The starting design is a nanobody modelled against the strands of UPF0473 protein Daud_0916 from Desulforudis audaxviator.

Target sequence: MTMTSEEVITLIDEEGVEHDFTVLDILEVDGTEYAILIPVDDEEQEDEVVIFKFTEDDEGNEILVEIEDDEWEKVADAWQEKVGREH

Starting binder: QLQLVESGGGLVQAGGSLRLSCTASGFPSFMGWFRQGPGKEREFVASISVLTGKTNYADSVKGRFTISRDNAKNTLYLQMNSLKSEDTAVYYCAATNIYYSSYGLSEEDFDYWGKGTRVTVSS

Backbone model:
Amino acid sequence: MTMTSEEVITLIDEEGVEHDFTVLDILEVDGTEYAILIPVDDEEQEDEVVIFKFTEDDEGNEILVEIEDDEWEKVADAWQEKVGREH
Amino acid sequence: QLQLVESGGGLVQAGGSLRLSCTASGFPSFMGWFRQGPGKEREFVASISVLTGKTNYADSVKGRFTISRDNAKNTLYLQMNSLKSEDTAVYYCAATNIYYSSYGLSEEDFDYWGKGTRVTVSS
Repeated sequence: MTMTSEEVITLIDEEGVEHDFTVLDILEVDGTEYAILIPVDDEEQEDEVVIFKFTEDDEGNEILVEIEDDEWEKVADAWQEKVGREH
Repeated sequence: QLQLVESGGGLVQAGGSLRLSCTASGFPSFMGWFRQGPGKEREFVASISVLTGKTNYADSVKGRFTISRDNAKNTLYLQMNSLKSEDTAVYYCAATNIYYSSYGLSEEDFDYWGKGTRVTVSS
């Protein structure tokens, strides 16, 4: 299990807007990998984590897309369980 | 700034093997290998997502080359087997911190480049 902390990634959305995130964790749930992110935007001190999933474009290249609301609870629960176990 | 240092290039006979290494000074989102042969434009060889480990390969190297990464050493590798004369090139390590939500990366999205290591495959 690889844990990444303090790494910042830049996500460019479908409108061409850049968003910087700190990567808190990467985890796999039911065969799909998810990124647990915090915006680095300092104007949103109350921001909760956001969850994106790794998927592929039409050519099989890895992209990062925002999850649907119905995925949130499943992934958030899995992450909470992971964080509660120390290794 | 992210710095990339390649090593492992050399002279090898066709059918042989060589392993390239690239040490990174930081943690990018993607790393990859590109190459430029004599008189040719630089072309994609292979890439790996640092966050997921997912790999992509150019068709010309599939089944012969393997990209991998050692997270503890922050080092990227390219294992090149069954080398052919057309694999002769300067090989560049490259990296970026960018993800797109709509489509994958292209060469111009890689912001950080090593100086390259030369591989010569003799027939």

Numbering is sequential along each chain, not by an antibody scheme. The binder's CDR3 loop pairs backbone to backbone with target Thr10, Ile12 and Leu64, while binder Leu51, Thr52 and Tyr99 gather around target Phe54. Every structure and binding effect here is computed, not measured.

Is a variant with Pro28 to Ser, Ile98 to Lys and Ser102 to Arg predicted to gain or lose affinity? Originally, Pro28 grazes target Glu7, Ile98 rests on target Ile12, and Ser102 brushes target Glu14, Asp57 and Ile63.

Result: It gains predicted affinity and becomes the running best. Ser28 has no steady partner, Lys98 keeps target Ile12, Arg102 lies against target Glu14, and binder Phe27 reaches target Ile9. Positive charge may suit this acidic target, though no single mutation can be credited.

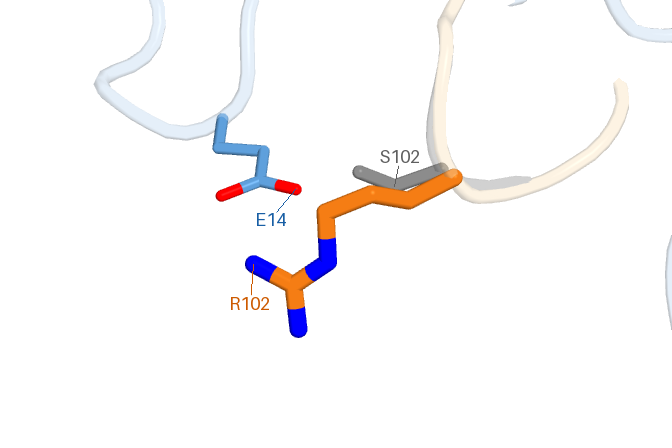
Ser102 to Arg beside target Glu14, with the old side chain gray, the new one orange and the target's residues blue. Only one of the repeated predictions is pictured each time, with dashes for its possible hydrogen bonds; the discussion ignores those that don't recur across predictions.

What happens to modelled binding when the binder carries Lys54 to Gly? The lysine forms a salt bridge with target Glu56, touches Glu62 and hydrogen-bonds to the Gly60 backbone.

Result: Predicted binding stays about level, and the running best stands. Glycine keeps none of those contacts, suggesting that they add little, as is common for exposed polar contacts competing with water.

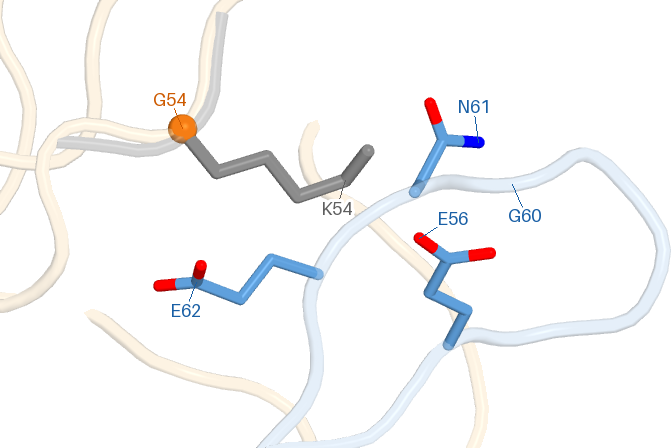
Lys54 to Gly, with target Glu56, Gly60 and Glu62.

Can I make Tyr99 to Trp without losing predicted binding? The tyrosine pairs with the backbone of target Thr10 and Ile12, sits against Phe54, Ile63 and Leu64, and hydrogen-bonds to Glu62.

Result: Yes, binding is expected to hold steady, though the mutation is not kept. Tryptophan preserves that pairing and packing and adds target Ile9, but loses the Glu62 bond, and binder Ser101 releases target Ile12. Gains and losses may cancel.

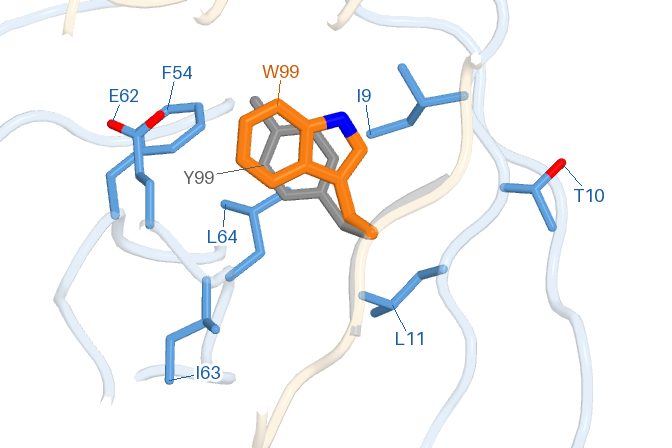
Tyr99 to Trp among target Ile9, Phe54, Glu62 and Leu64.

Does combining Thr52 to Lys, Lys54 to Leu and Tyr100 to Ile raise or lower predicted affinity? Thr52 touches target Glu33 and Phe54 and hydrogen-bonds to Glu62. Lys54 bridges to target Glu56, and Tyr100 covers target Ile12 while pairing with the Leu64 backbone.

Result: Predicted affinity falls sharply. Lys52 gains a salt bridge to target Glu33, but the Glu62 and Leu64 bonds and the Glu56 bridge go, and binder Tyr99 leaves target Phe54. The new charge pair apparently cannot repay these losses.

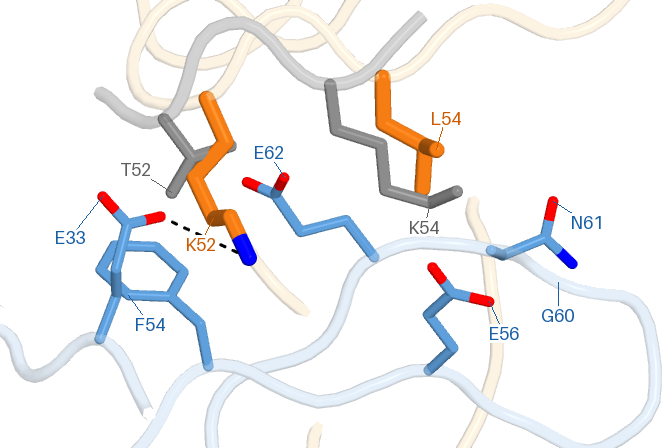
Lys54 to Leu and Thr52 to Lys, with target Glu33, Phe54, Glu56 and Glu62.

How does modelled binding respond to Ser101 to Gly? The serine's backbone pairs with that of target Ile12.

Result: Binding is predicted to deteriorate greatly. Gly101 pairs with target Glu62 and Ile63 instead, and binder Phe30 and Lys54 lose their packing against Glu62. Glycine's flexibility probably lets the loop slip into a less favorable arrangement.

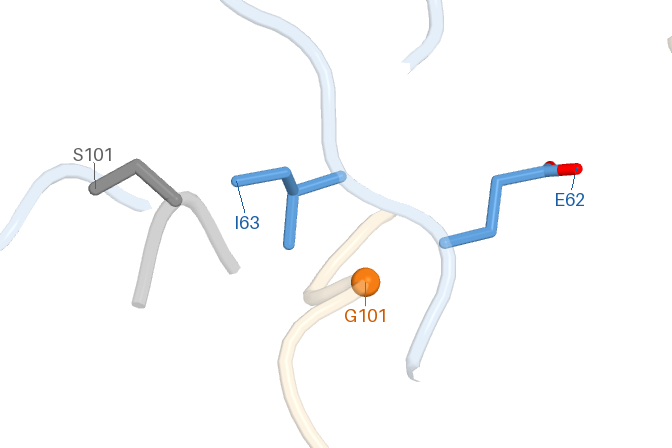
Ser101 to Gly near target Glu62 and Ile63, with the old binder laid onto the new pose.

Can I order Lys54 to Ser, Ser101 to Gly and Leu105 to Ile together and expect to keep binding? Lys54 bridges to target Glu56, Ser101 pairs with target Ile12, and Leu105 has no steady contact.

Result: No, predicted binding drops steeply. Ser54 bonds to target Glu62, but Gly101 only skims Ile12, and binder Tyr100 loses its backbone bond to target Leu64. The glycine is a likely cause, since it is damaging alone.

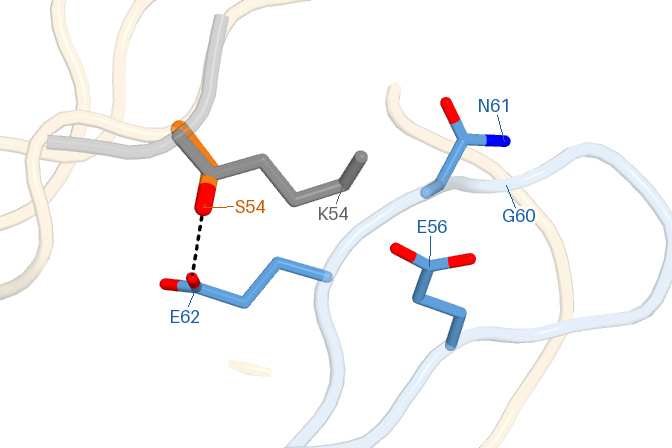
Lys54 to Ser, with target Glu56, Gly60 and Glu62.

Does the Phe27 to Lys variant gain or lose computed affinity? The phenylalanine lies against target Glu7 and Ile9.

Result: It loses computed affinity. Lys27 stays beside target Glu7 but gives up Ile9, whose branched hydrocarbon probably prefers an aromatic ring to a flexible, charged chain.

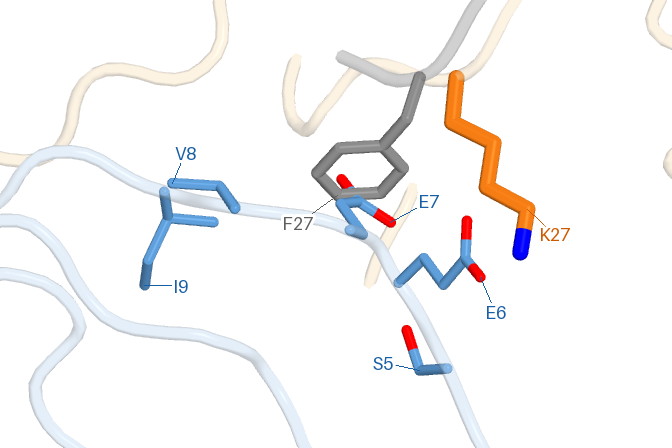
Phe27 to Lys beside target Glu7, Val8 and Ile9.

What does Gly104 to Ser do to predicted binding? The glycine's backbone hydrogen-bonds to target Asp57.

Result: Predicted binding becomes far weaker. Ser104 bonds to target Asn61 instead, while binder Phe30 and Lys54 lose packing against target Glu62. The loop may need a turn or a close approach that glycine allows most easily.

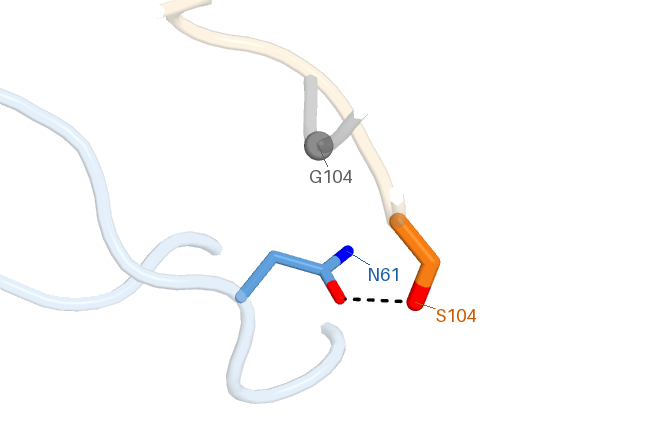
Gly104 to Ser near target Asn61, with the old binder overlaid on the new pose.

Can I use Phe27 to Arg without giving up modelled binding? The ring being replaced touches target Glu7 and Ile9.

Result: No, binding is expected to drop. Arg27 forms a salt bridge with target Glu7 and reaches Met1, but, like lysine, misses Ile9. Nonpolar contact seems worth more here than complementary charge.

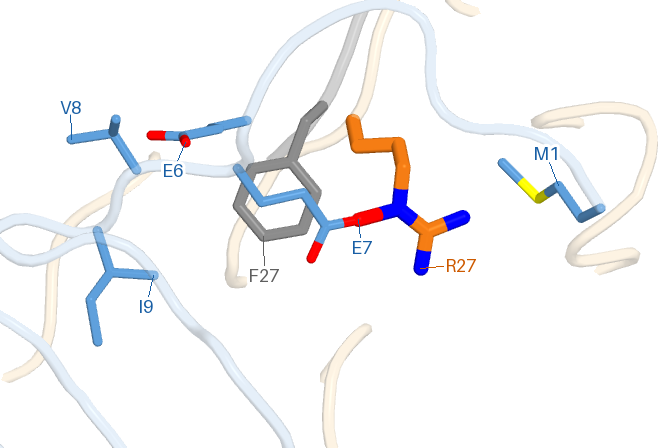
Phe27 to Arg, with target Met1, Glu7 and Ile9.

Is affinity predicted to rise or fall with Ser28 to Pro, Lys54 to Ser and Arg102 to Glu? Ser28 has no lasting contact, Lys54 bridges to target Glu56, and Arg102 leans on target Glu14.

Result: Predicted affinity falls a long way. Pro28 finds no partner, Ser54 only grazes target Glu62, and binder Phe27 leaves target Glu7 and Ile9. Glu102 remains against target Glu14, so repulsion may contribute.

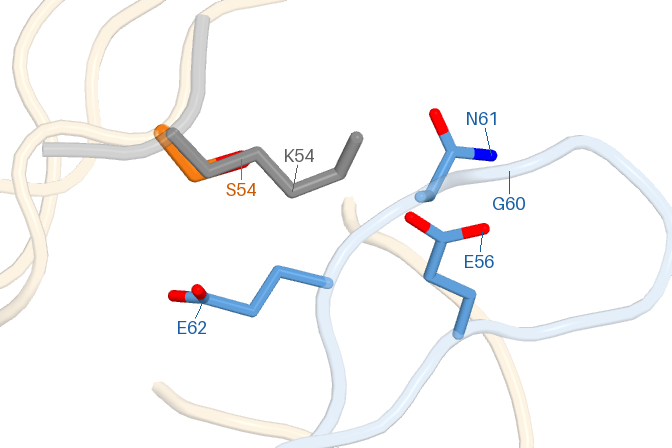
Lys54 to Ser near target Glu56, Asn61 and Glu62.

What happens to computed binding with Ser29 to Trp, Asn97 to Ser and Tyr99 to Arg? Ser29 brushes target Ile9, Asn97 pairs with the backbone of target Thr10, and Tyr99 nestles among target Phe54, Glu62, Ile63 and Leu64.

Result: Computed binding deteriorates severely. The binder cannot be placed reliably, so contacts offer no explanation. Putting a charge into Tyr99's largely nonpolar site is one possible cause.

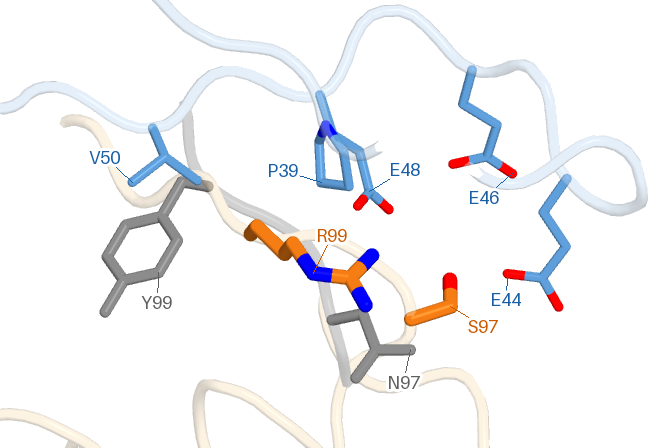
Tyr99 to Arg and Asn97 to Ser, with target Glu44, Glu46 and Glu48 and the old binder laid onto the new pose.

Can I combine Leu51 to Lys, Thr52 to Lys and Lys98 to Leu and retain predicted binding? Leu51 meets target Ile26 and Phe54, Thr52 meets target Glu33, Phe54 and Glu62, and Lys98 meets target Ile12.

Result: No, a large drop is predicted, and the pose is too uncertain to interpret. Adjacent lysines may be a poor match for the hydrophobic surface around target Phe54.

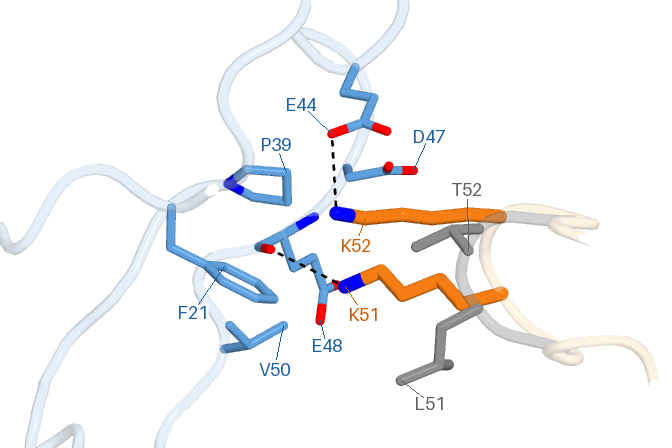
Thr52 to Lys and Leu51 to Lys, with target Phe21, Asp47 and Glu48 and the old binder overlaid on the new pose.

Does a variant with Ser29 to Ala, Ser101 to Thr and Leu105 to Ile gain or lose modelled affinity? Ser29 skims target Ile9, Ser101 pairs with target Ile12, and Leu105 lacks a steady partner.

Result: It gains modelled affinity, and all three mutations enter the running best. Thr101 keeps the backbone bond and adds packing against target Leu11, while Ala29 and Ile105 gain no contacts. Threonine's extra methyl and preference for strands offer a plausible reason, though it is not tested alone.

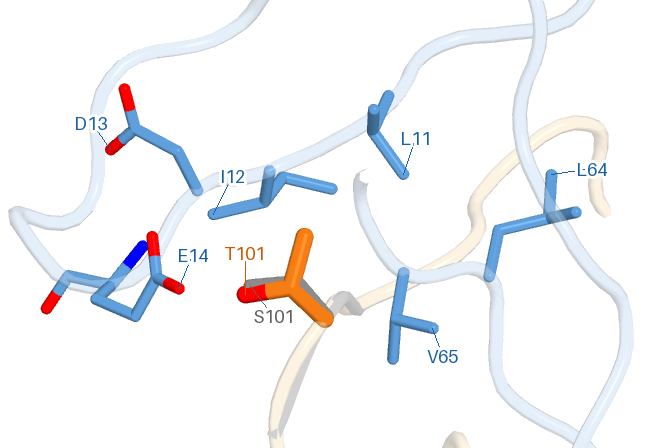
Ser101 to Thr beside target Leu11 and Ile12.

How does predicted binding change with Lys98 to Thr, Thr101 to Gly and Arg102 to Glu? Lys98 touches target Ile12, Thr101 holds target Leu11 and the Ile12 backbone, and Arg102 touches target Glu14.

Result: It is predicted to weaken greatly. Thr98 contacts target Thr10 and Ile12, but Gly101 and Glu102 abandon their positions' former partners, and binder Leu51 leaves target Ile26. This fits the idea that glycine at 101 loosens the loop.

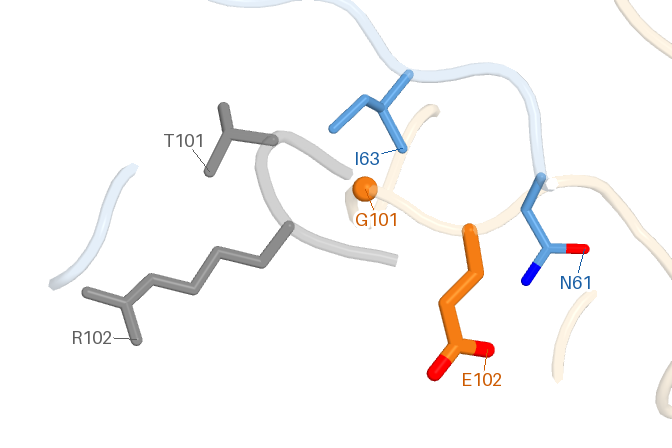
Thr101 to Gly and Arg102 to Glu near target Asn61 and Ile63, with the old binder laid onto the new pose.

Can I order Arg102 to Phe without a predicted loss of binding? The arginine rests against target Glu14.

Result: Yes, predicted binding holds about steady, and the running best keeps arginine. Phe102 covers target Asp13 and Glu14, while contact with target Leu11 passes from binder Thr101 to Tyr99. Positive charge therefore seems optional at 102.

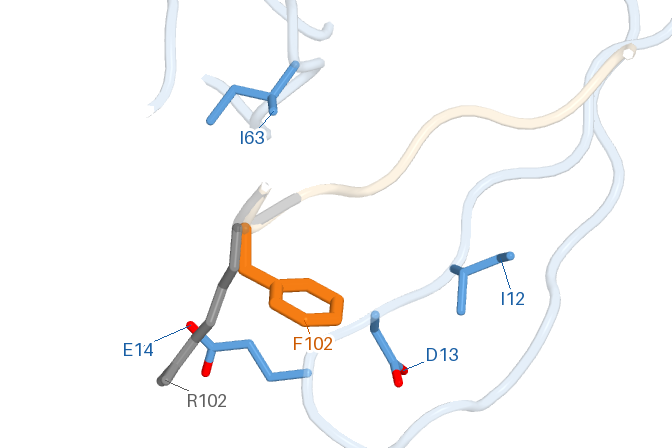
Arg102 to Phe beside target Asp13 and Glu14.

Do Tyr100 to Glu, Thr101 to Ser and Arg102 to Glu together raise or lower computed affinity? Tyr100 engages target Ile12 and Leu64, Thr101 target Leu11 and Ile12, and Arg102 target Glu14.

Result: Computed affinity is much lower. Glu100 loses the backbone bond to target Leu64, Ser101 loses target Leu11, and Glu102 sits close to the like-charged target Glu14. Repulsion and a looser fit probably both contribute.

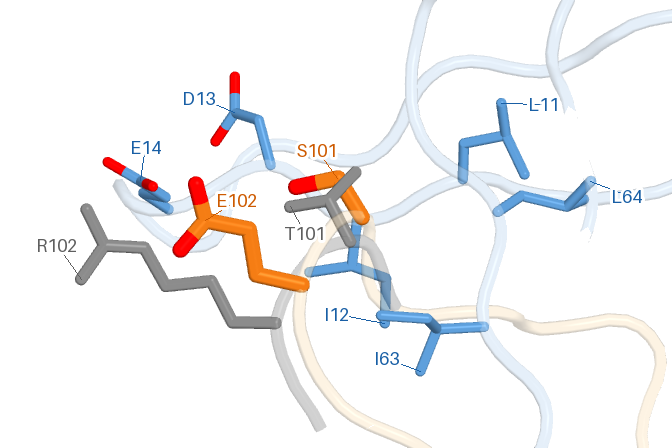
Thr101 to Ser and Arg102 to Glu, with target Leu11, Ile12 and Glu14.

What happens to modelled binding when the binder carries Phe110 to Tyr? The phenylalanine makes no steady contact with the target.

Result: Modelled binding improves slightly, making this the running best. Tyr110 has no steady partner either, but binder Leu51 gains target Val23 and binder Tyr99 gains target Ile9. Any benefit is presumably indirect, perhaps through loop shape.

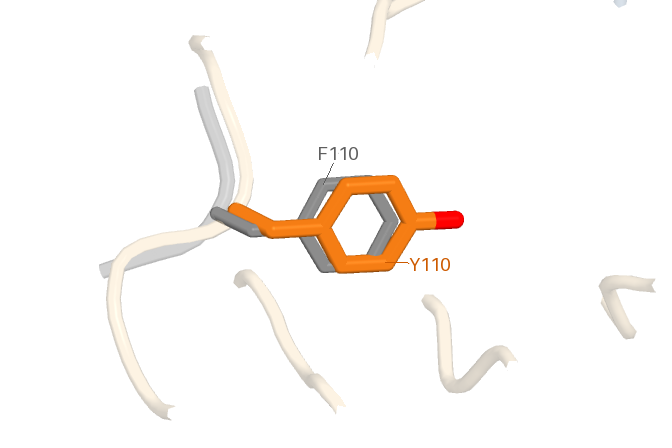
Phe110 to Tyr, with no target residue near enough to draw.

Can I introduce Thr52 to Lys, Lys54 to Arg and Tyr100 to Ile and expect binding to hold? Thr52 contacts target Glu33, Phe54 and Glu62, Lys54 bridges to target Glu56, and Tyr100 engages target Ile12 and Leu64.

Result: No, predicted binding drops. Lys52 and Arg54 form salt bridges with target Glu33 and Glu56, respectively. Yet positions 52 and 100 again lose their hydrogen bonds to target Glu62 and Leu64, and binder Tyr99 leaves target Phe54, which apparently matters more.

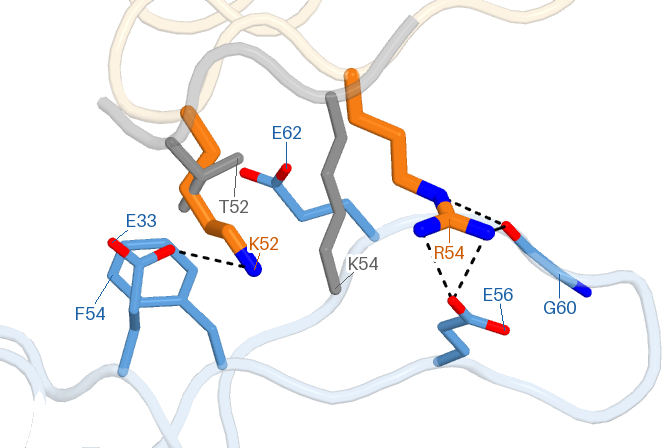
Thr52 to Lys and Lys54 to Arg, with target Glu33, Phe54, Glu56 and Glu62.

The overall best carries Pro28 to Ser, Ser29 to Ala, Ile98 to Lys, Ser101 to Thr, Ser102 to Arg, Leu105 to Ile and Phe110 to Tyr. It is predicted to bind far better than the start, with a confidently modelled interface.

Final binder: QLQLVESGGGLVQAGGSLRLSCTASGFSAFMGWFRQGPGKEREFVASISVLTGKTNYADSVKGRFTISRDNAKNTLYLQMNSLKSEDTAVYYCAATNKYYTRYGISEEDYDYWGKGTRVTVSS

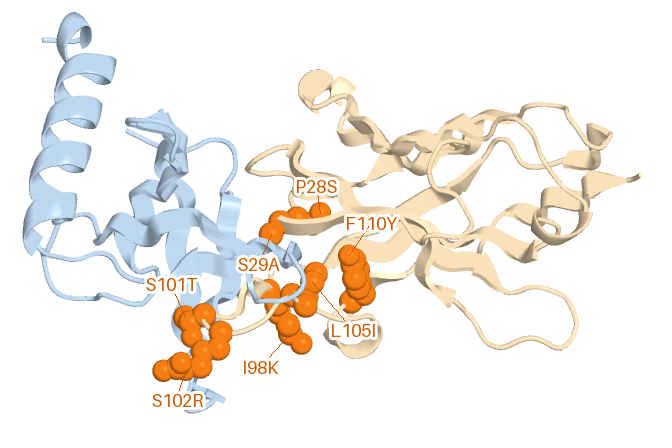
The final complex, with the target pale blue, the binder pale orange and side chains that differ from the start as orange spheres.

The predictions favor a binder whose residues 97 to 101 lie along target Thr10 to Ile12 and keep a backbone bond to Leu64. That means an aromatic residue at 99, Tyr at 100, Thr or Ser at 101 and Gly at 104. Around this loop, they favor Phe27 against target Ile9, a nonpolar Leu51 against target Ile26 and Phe54, and a small, hydrogen-bonding Thr52 beside target Glu62. Binder position 54 tolerates losing its side chain, and 102 accepts Arg or Phe.

They disfavor glycine at 101, serine at 104 and positive charge at 27. Variants with lysine at 51 or 52, arginine at 99, a replaced Tyr100 or glutamate at 102 also fare poorly, although those mutations appear only in combinations. Even on this acidic target, the predictions favor preserving backbone pairing and nonpolar packing over adding salt bridges.